Antibody Fv edits against a Pseudomonadota FHA domain-containing protein

Target sequence: MASLSQLVDSVVVTTFEVDKPEVRVGRRADNDIRIDEISVSGHHALIECVANAYLEGTVDYYITDRSSTNGTFVNDLRISDRQRLNSGDRVRIGWNEFRFVDEDESAMEKTAYILD

Starting Fv, with heavy chain (HC) and light chain (LC) each numbered sequentially: VH: EVQLVESGGGLVQPGGSLRLSCAASGFTISYYSTSWVRQAPGKGLEWVATILSTRDETYYLDSVKGRFTISRDSSKNTLYLQMNSLRAEDTAVYYCAPESEYSSSYWGQGTLVTVSS VL: DIQMTQSPSSLSASVGDRVTITCKASQNIENEVAWYQQKPGKAPKTLIYLTSFLHTGVPSRFSGSGSGTDFTLTISSLQPEDFATYFCLQDYDLSETFGQGTKVEIK

The predicted pose of the binder on its target:
Amino acid sequence: MASLSQLVDSVVVTTFEVDKPEVRVGRRADNDIRIDEISVSGHHALIECVANAYLEGTVDYYITDRSSTNGTFVNDLRISDRQRLNSGDRVRIGWNEFRFVDEDESAMEKTAYILD
Amino acid sequence: EVQLVESGGGLVQPGGSLRLSCAASGFTISYYSTSWVRQAPGKGLEWVATILSTRDETYYLDSVKGRFTISRDSSKNTLYLQMNSLRAEDTAVYYCAPESEYSSSYWGQGTLVTVSS
Amino acid sequence: DIQMTQSPSSLSASVGDRVTITCKASQNIENEVAWYQQKPGKAPKTLIYLTSFLHTGVPSRFSGSGSGTDFTLTISSLQPEDFATYFCLQDYDLSETFGQGTKVEIK
């Protein structure tokens, strides 16, 4: 199970579950994670849950920017391509800060990073 | 295998009612915002209704508001369109279409609704 | 209500031709355009979403471009299987609207 927790001044104000194969993030109401804030594009980003090819029963998480106006950032770096998300990563959607948490963290997670 | 099967179409008199079903297999339909889209014979595509993947918010074409109701039953992996007070202009093939950025083939083959006296 | 004006309504082309189809929105819709292909007697198929993203399994000869009000679908080298009707869709305001369609016929 994974989550994306919104931060305001480093305090969690809202937590969203990442529990679907495709989790849409954006300003419009049809997003799974709706951020009704002007710096966020209507369809801003997509988070994917992908079964791990090497570790049965585990999933990897990826984020893609959907040509947003103000960008999607992972650990302060603007992403241009599909980016793997790791537990503890900071994600920024326009002006909005989040922390990604993957609760299924194991020793095999470190191995998956090396093989990726 | 991923499949969508629309059903429930048929011939109905003006003022009548039908319930269309869209049964999904091979994926979970409630993960996606899903729409009904119709096509009158020889005509283009017309959006009818959408139910969102979150909060079950619904949106309708103005001409069907108050007559049509979109819903889903997650336990049956099925989307529905309840159509009441049917009119001749509702005659069309009705398709259901989940909004997925990675699947181009989730559209079913449609079900024909004919409203005629 | 947002209107989508699609042009041309039909065109004739040969295999190998570059084909361009346009949609014009009645207001700024950012990048909220999708393109669909429909063959006779078949359900529609999604080609492109968010103006320029190819849907899974769509050949790279299809591309989309545009922003704001003016959007374009391009087929760089028409193949026999591309003879079909093409529709654009806006979903900017949840009250979705299709263009009227463009029929691409063999010359």

All structures and binding effects here are model predictions, and experiments might show something different.

1. HC S33N + LC E32D made the Fv bind better in the prediction. In CDR-H1, Ser33 had only grazed target Asp30, whereas the longer Asn reached its backbone with a hydrogen bond. In CDR-L1, the shorter Asp32 kept the hydrogen bond to target His43 but gave up packing against it. The new backbone bond may have helped, though neither edit was tested alone. This mutant became the running best.

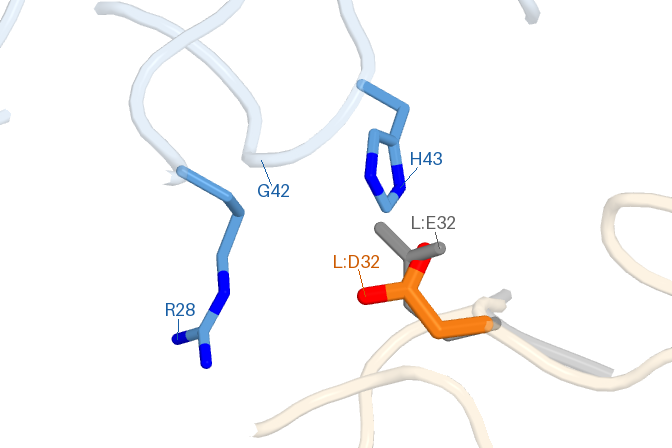
LC E32D is shown near target Arg28, Gly42 and His43, with the old side chain gray, the new one orange and target residues blue. Here and below, any dashes link polar atoms that lie close in one sampled model; the discussion ignores those that don't recur across predictions.

2. LC F53S + LC Y92T was a predicted loss for binding and was dropped. Phe53 in CDR-L2 had lain against target Arg66, and Ser made no lasting contact. In CDR-L3, the backbone hydrogen bond from position 92 to target Arg28 disappeared. Aromatic rings offer broad surfaces to arginine side chains, which small polar residues probably could not replace.

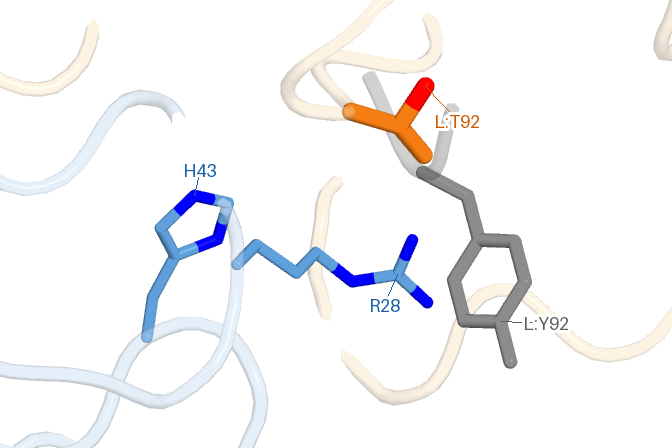
LC Y92T is shown with target Arg28 and His43.

3. Per the model, HC Y32D + LC F53Y greatly impaired recognition of the target. LC Tyr53 traded packing on target Arg66 for a hydrogen bond to Ser67. HC Asp32 put a negative charge beside target Glu22, and HC Ser103 lost its hydrogen bonds to that glutamate. Repulsion was a plausible cause, although the LC edit may have contributed. Neither was kept.

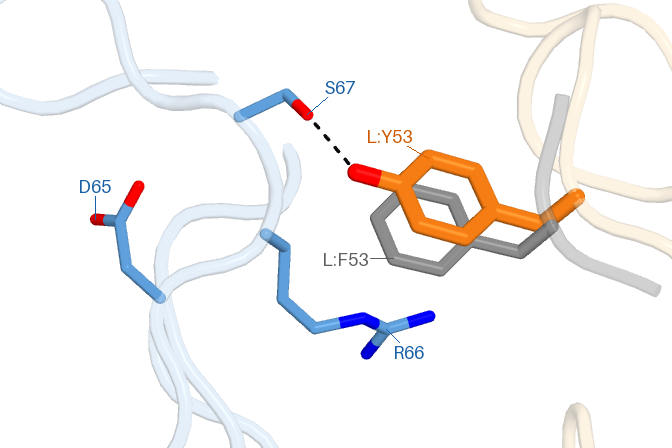
LC F53Y is shown with target Asp65, Arg66 and Ser67.

4. HC Y102L made the Fv a better predicted binder. Tyr102 in CDR-H3 had rested on target Glu22 and Arg24, hydrogen bonding to the latter. Leu instead packed across Glu22, Leu46 and Glu48 on the target's strands, and its backbone bonded to Glu22. HC Ser100 and Glu101 also gained bonds to Glu22, while HC Ser103 lost its own. The smaller side chain apparently let the loop settle more favorably, and this mutant became the running best.

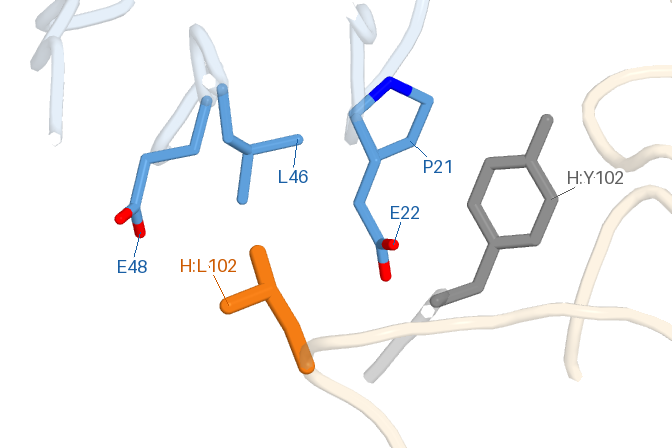
HC Y102L is shown with target Pro21, Glu22, Leu46 and Glu48, with the old binder laid onto the new pose.

5. HC N33F + LC L50N was a large loss for predicted binding and was discarded. The model could not place the Fv reliably, so the new contacts were unknown. Phe could not have supplied the side-chain hydrogen bond from HC Asn33 to the target Asp30 backbone. In CDR-L2, polar Asn replaced a leucine that had packed on target His43 and Arg66. Either change could have been responsible.

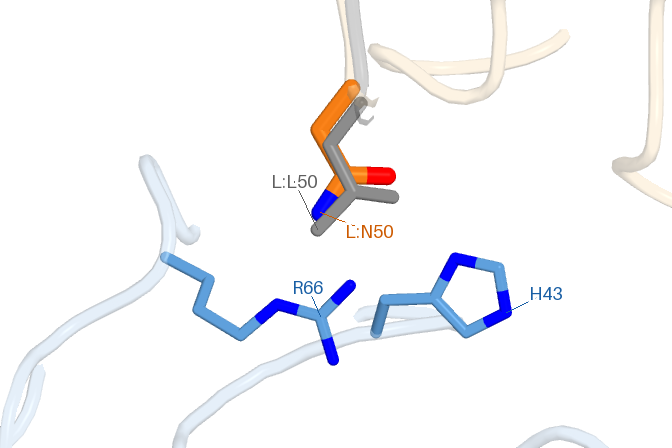
LC L50N is shown with target His43 and Arg66.

6. HC Y32F + HC E101P probably impaired recognition, according to the model. Tyr32 had packed on target Glu22, which Phe only brushed. Pro101 packed on Glu22 but lost the backbone hydrogen bond to it, along with Glu101's packing on target Leu46 and salt bridge to Arg66. Proline restricts the backbone and lacks an amide hydrogen, so it may have suited this loop poorly. The running best stood.

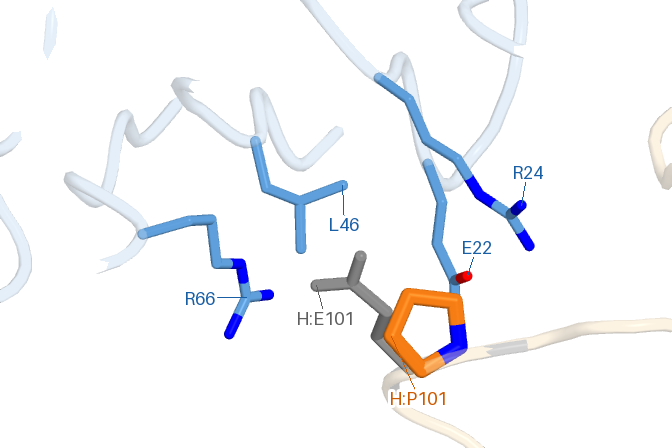
HC E101P is shown with target Glu22, Arg24, Leu46 and Arg66.

7. With HC Y31N + HC T54Y, the Fv was predicted to bind worse. Asn31 still packed on target Lys20 and Pro21, though it offered less surface than a ring. In CDR-H2, Thr54 had hydrogen bonded to target Lys20 and Asp32, while Tyr only skimmed them and Asn31 of the target. The bulky ring seemingly found no snug place there. Both edits were set aside.

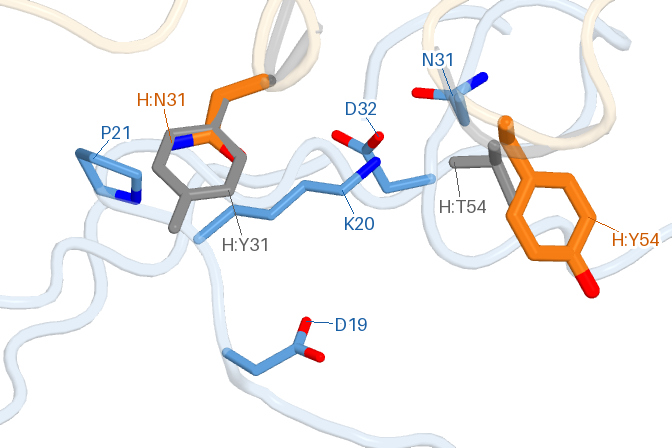
HC T54Y + HC Y31N is shown with target Asp19, Lys20, Pro21, Asn31 and Asp32.

8. HC Y31A + HC L52V amounted to a heavy predicted loss and was not kept. No dependable binding geometry emerged. Both edits shortened side chains that had packed on target loops, Tyr31 on Lys20 and Pro21, and Leu52 on Asp30. Losing both supports may have unseated the Fv, but their shares could not be separated.

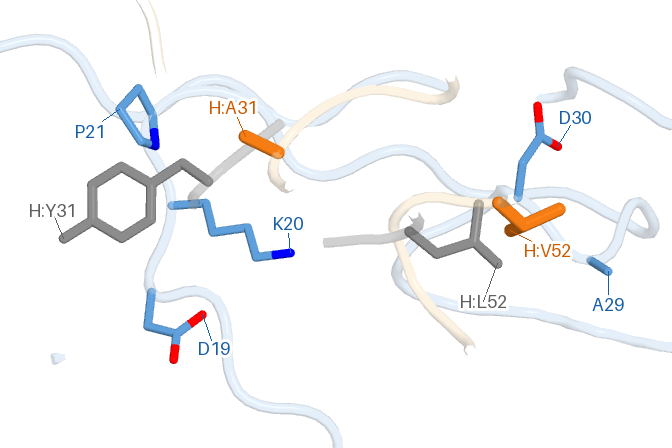
HC L52V + HC Y31A is shown with target Asp19, Lys20, Pro21, Ala29 and Asp30.

9. Per the model, LC D32T probably left recognition intact. Thr made only slight contact with target His43, losing the hydrogen bond that Asp had made. HC Tyr32 also lost its packing on target Glu22, and HC Thr54 its bond to target Asp32. The His43 bond therefore seemed dispensable. With no gain, the running best retained Asp.

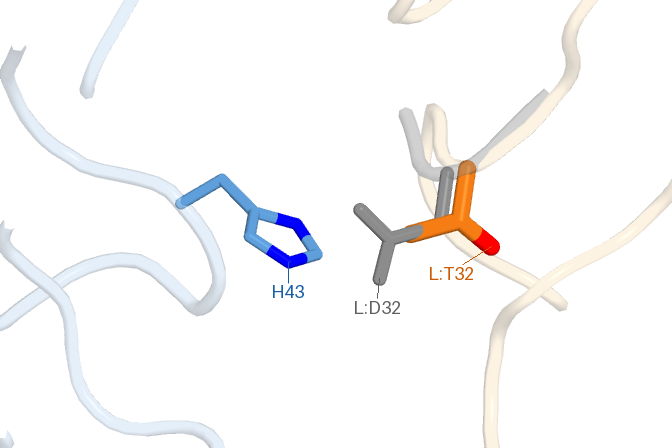
LC D32T is shown with target His43.

10. HC T54V + HC E101Y made the Fv bind better in the model. Val54 replaced hydrogen bonds to target Lys20 and Asp32 with packing on Asp32. Tyr101 gave up the salt bridge to target Arg66 but kept the backbone bond to Glu22 and the packing on Leu46. It also packed on and hydrogen bonded to target Arg24. A ring with a hydroxyl plausibly suited this mixed polar and nonpolar patch, though neither edit was isolated. This mutant became the running best.

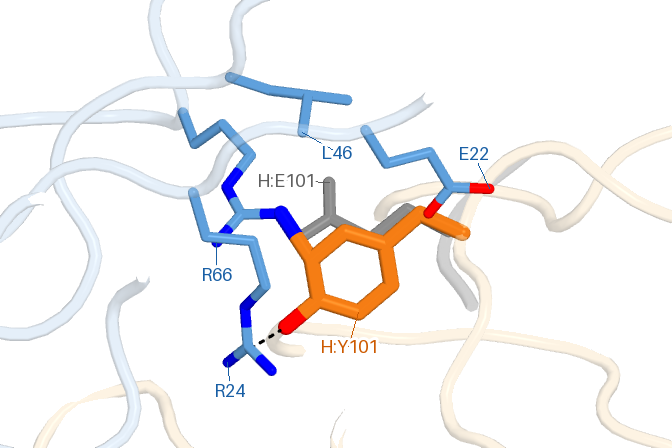
HC E101Y is shown with target Glu22, Arg24, Leu46 and Arg66.

11. HC N33R + HC Y59I counted as a loss for predicted binding. Arg33 formed a salt bridge with target Asp30 in place of Asn's bond to its backbone, and HC Ser53 lost its bond to target Lys20. Position 59 in CDR-H2 had no persistent target contact as either residue. Charge pairing may have been a poor trade, although an indirect effect of Ile59 remained possible. Neither edit was carried forward.

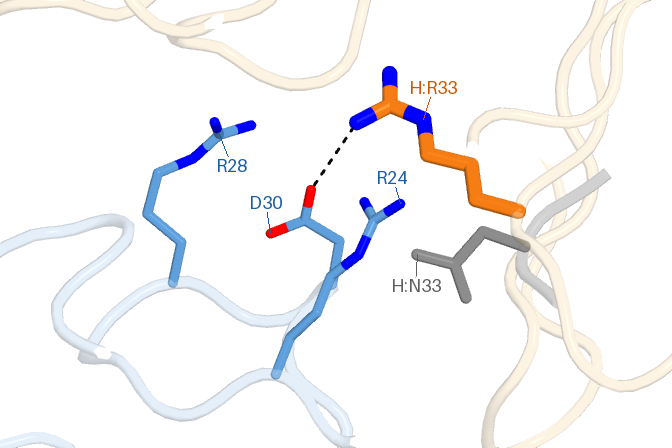
HC N33R is shown with target Arg24, Arg28 and Asp30.

12. By the model's account, HC Y32H severely impaired recognition. His only grazed target Glu22, where Tyr had packed, and HC Leu102 lost its packing on target Leu46. A new bond from the HC Tyr31 backbone to target Lys20 did not compensate. Tyr32 may have helped seat CDR-H3, though these modest shifts did not fully explain so large a drop. Tyr stayed.

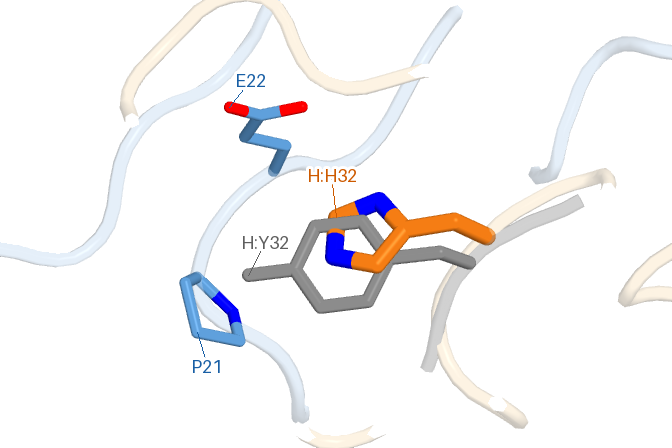
HC Y32H is shown with target Pro21 and Glu22.

13. LC L50V + LC F53V left the Fv a weaker predicted binder and was rejected. Leu50 had packed on target His43 and Arg66, and Phe53 on Arg66 and Ser67. The valines were apparently too short, making only glancing contact with Arg66 and Ser67. Contacts at target Arg24 also rearranged, with HC Glu99 and Tyr101 losing their bonds to it and HC Tyr31 and Ser53 gaining some.

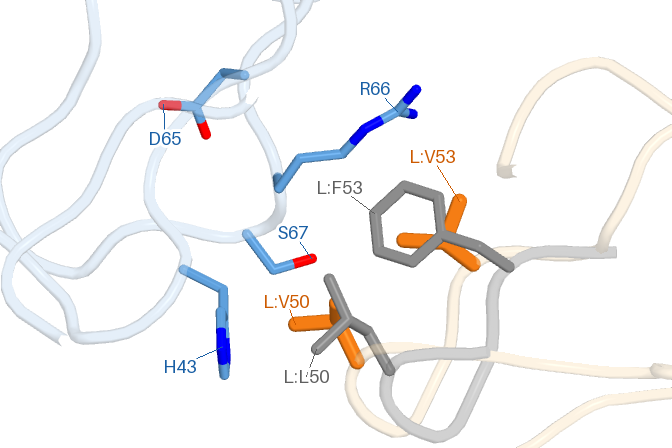
LC L50V + LC F53V is shown with target His43, Asp65, Arg66 and Ser67.

14. HC L52H was a major loss for computed binding. His exchanged Leu's packing on target Asp30 for hydrogen bonds to the backbone of target Ala29 and Asn31. Meanwhile, HC Ser100 and Tyr101 lost their bonds to target Glu22, and Tyr101 came off Leu46. The new polar contacts may have shifted the Fv at the expense of CDR-H3, so the running best kept Leu.

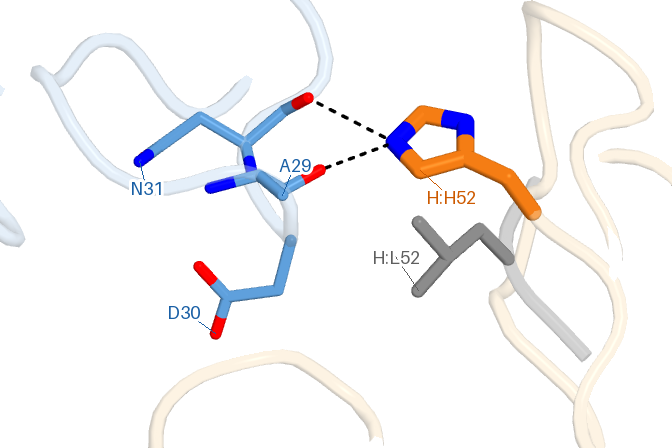
HC L52H is shown with target Ala29, Asp30 and Asn31.

15. Per the model, HC N33R + LC Y92W probably impaired recognition. Arg33 again paired with target Asp30, but here it also sat near the positively charged target Arg24. Trp92 still packed on target Arg28 and bonded to it through its own backbone. Since both Arg33 mutants fell short, that residue was the likelier cause, though neither isolated it. The running best was unchanged.

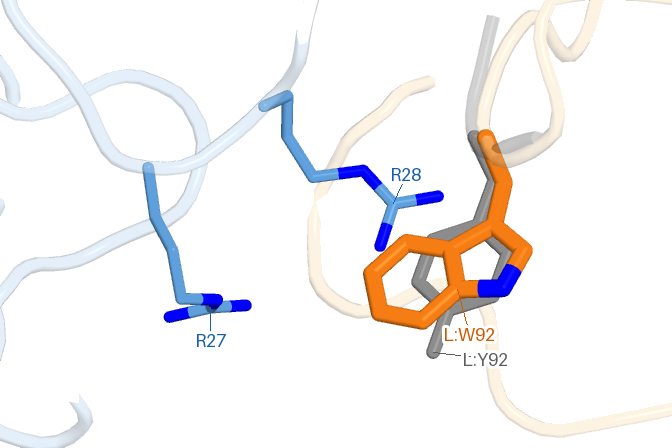
LC Y92W is shown with target Arg27 and Arg28.

16. HC N33Y + HC S100G made the Fv bind far worse in the prediction. Tyr33 lost the bond to the target Asp30 backbone and only brushed Asp30 and Arg24. Gly100 lacked Ser's hydrogen bond to target Glu22, and the HC Tyr101 backbone let go of Glu22 too. Glycine's flexibility may have loosened CDR-H3 further. New LC bonds to the target backbone did not make up for this, and both edits were dropped.

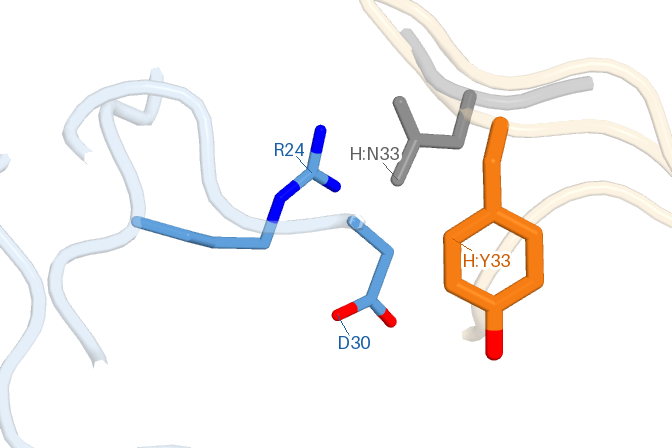
HC N33Y is shown with target Arg24 and Asp30.

17. HC L102Y + LC D32E was a steep predicted loss. Both edits restored starting residues. LC Glu32 kept the bond to target His43 and regained packing on it. HC Tyr102 lost the backbone bond to target Glu22 and the packing on Glu48, and HC Tyr101 lost its bond to target Arg24. Given mutants 4 and 9, position 102 seemed the more likely cause. Neither reversal was kept.

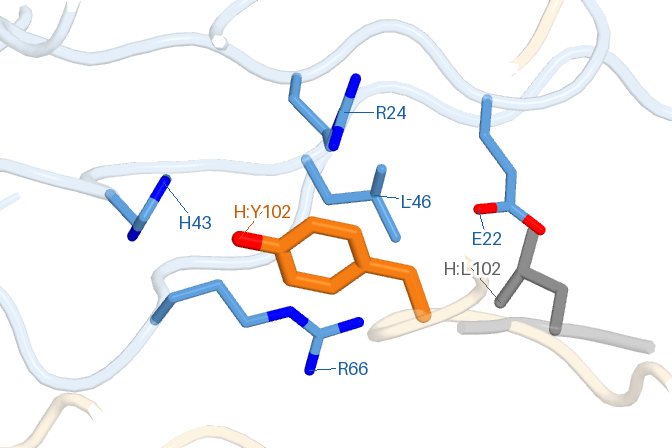
HC L102Y is shown with target Glu22, Arg24, His43, Leu46 and Arg66, with the old binder laid onto the new pose.

The overall best was mutant 10, carrying HC S33N + HC T54V + HC E101Y + HC Y102L + LC E32D. It was predicted to bind far better than the starting Fv, with a confidently modelled interface.

Final sequence: VH: EVQLVESGGGLVQPGGSLRLSCAASGFTISYYNTSWVRQAPGKGLEWVATILSVRDETYYLDSVKGRFTISRDSSKNTLYLQMNSLRAEDTAVYYCAPESYLSSSYWGQGTLVTVSS VL: DIQMTQSPSSLSASVGDRVTITCKASQNIENDVAWYQQKPGKAPKTLIYLTSFLHTGVPSRFSGSGSGTDFTLTISSLQPEDFATYFCLQDYDLSETFGQGTKVEIK

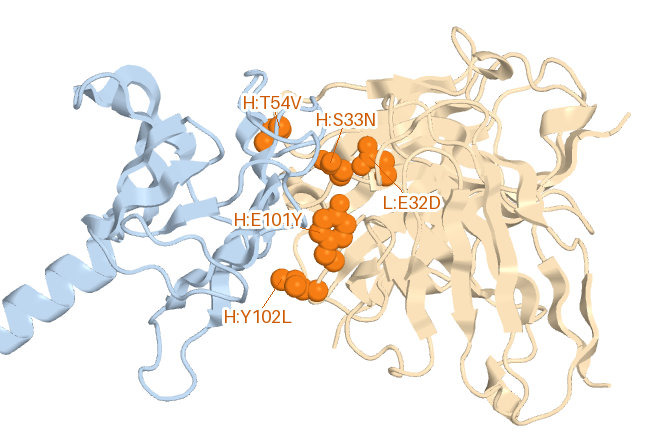
The final complex is shown with the target pale blue, the binder pale orange and side chains that differ from the start as orange spheres.

The predictions favored a CDR-H3 seated on the target's strands, with HC Ser100 and the backbone of positions 101 and 102 hydrogen bonding to target Glu22. They preferred Leu at HC 102, across target Glu22, Leu46 and Glu48, and Tyr at HC 32, against Glu22. The best design also engaged target Arg24 through HC Tyr101 and a salt bridge from HC Glu99.

Along the target's loops, they favored a compact hydrogen-bonding Asn at HC 33 and nonpolar Leu at HC 52 for Asp30, a small Val at HC 54 for Asp32, and Tyr at HC 31 for Lys20 and Pro21. Large hydrophobic or aromatic side chains suited target Arg66 (LC Leu50 and Phe53) and Arg28 (LC Tyr92), while LC 32 tolerated Asp or Thr.

The clearest things to avoid, each predicted to be harmful alone, were His at HC 32 and His at HC 52. Paired edits argued more tentatively against added negative charge beside target Glu22, Arg or aromatics at HC 33, Gly at HC 100, Pro at HC 101, and shortening the side chains that packed on the target's loops.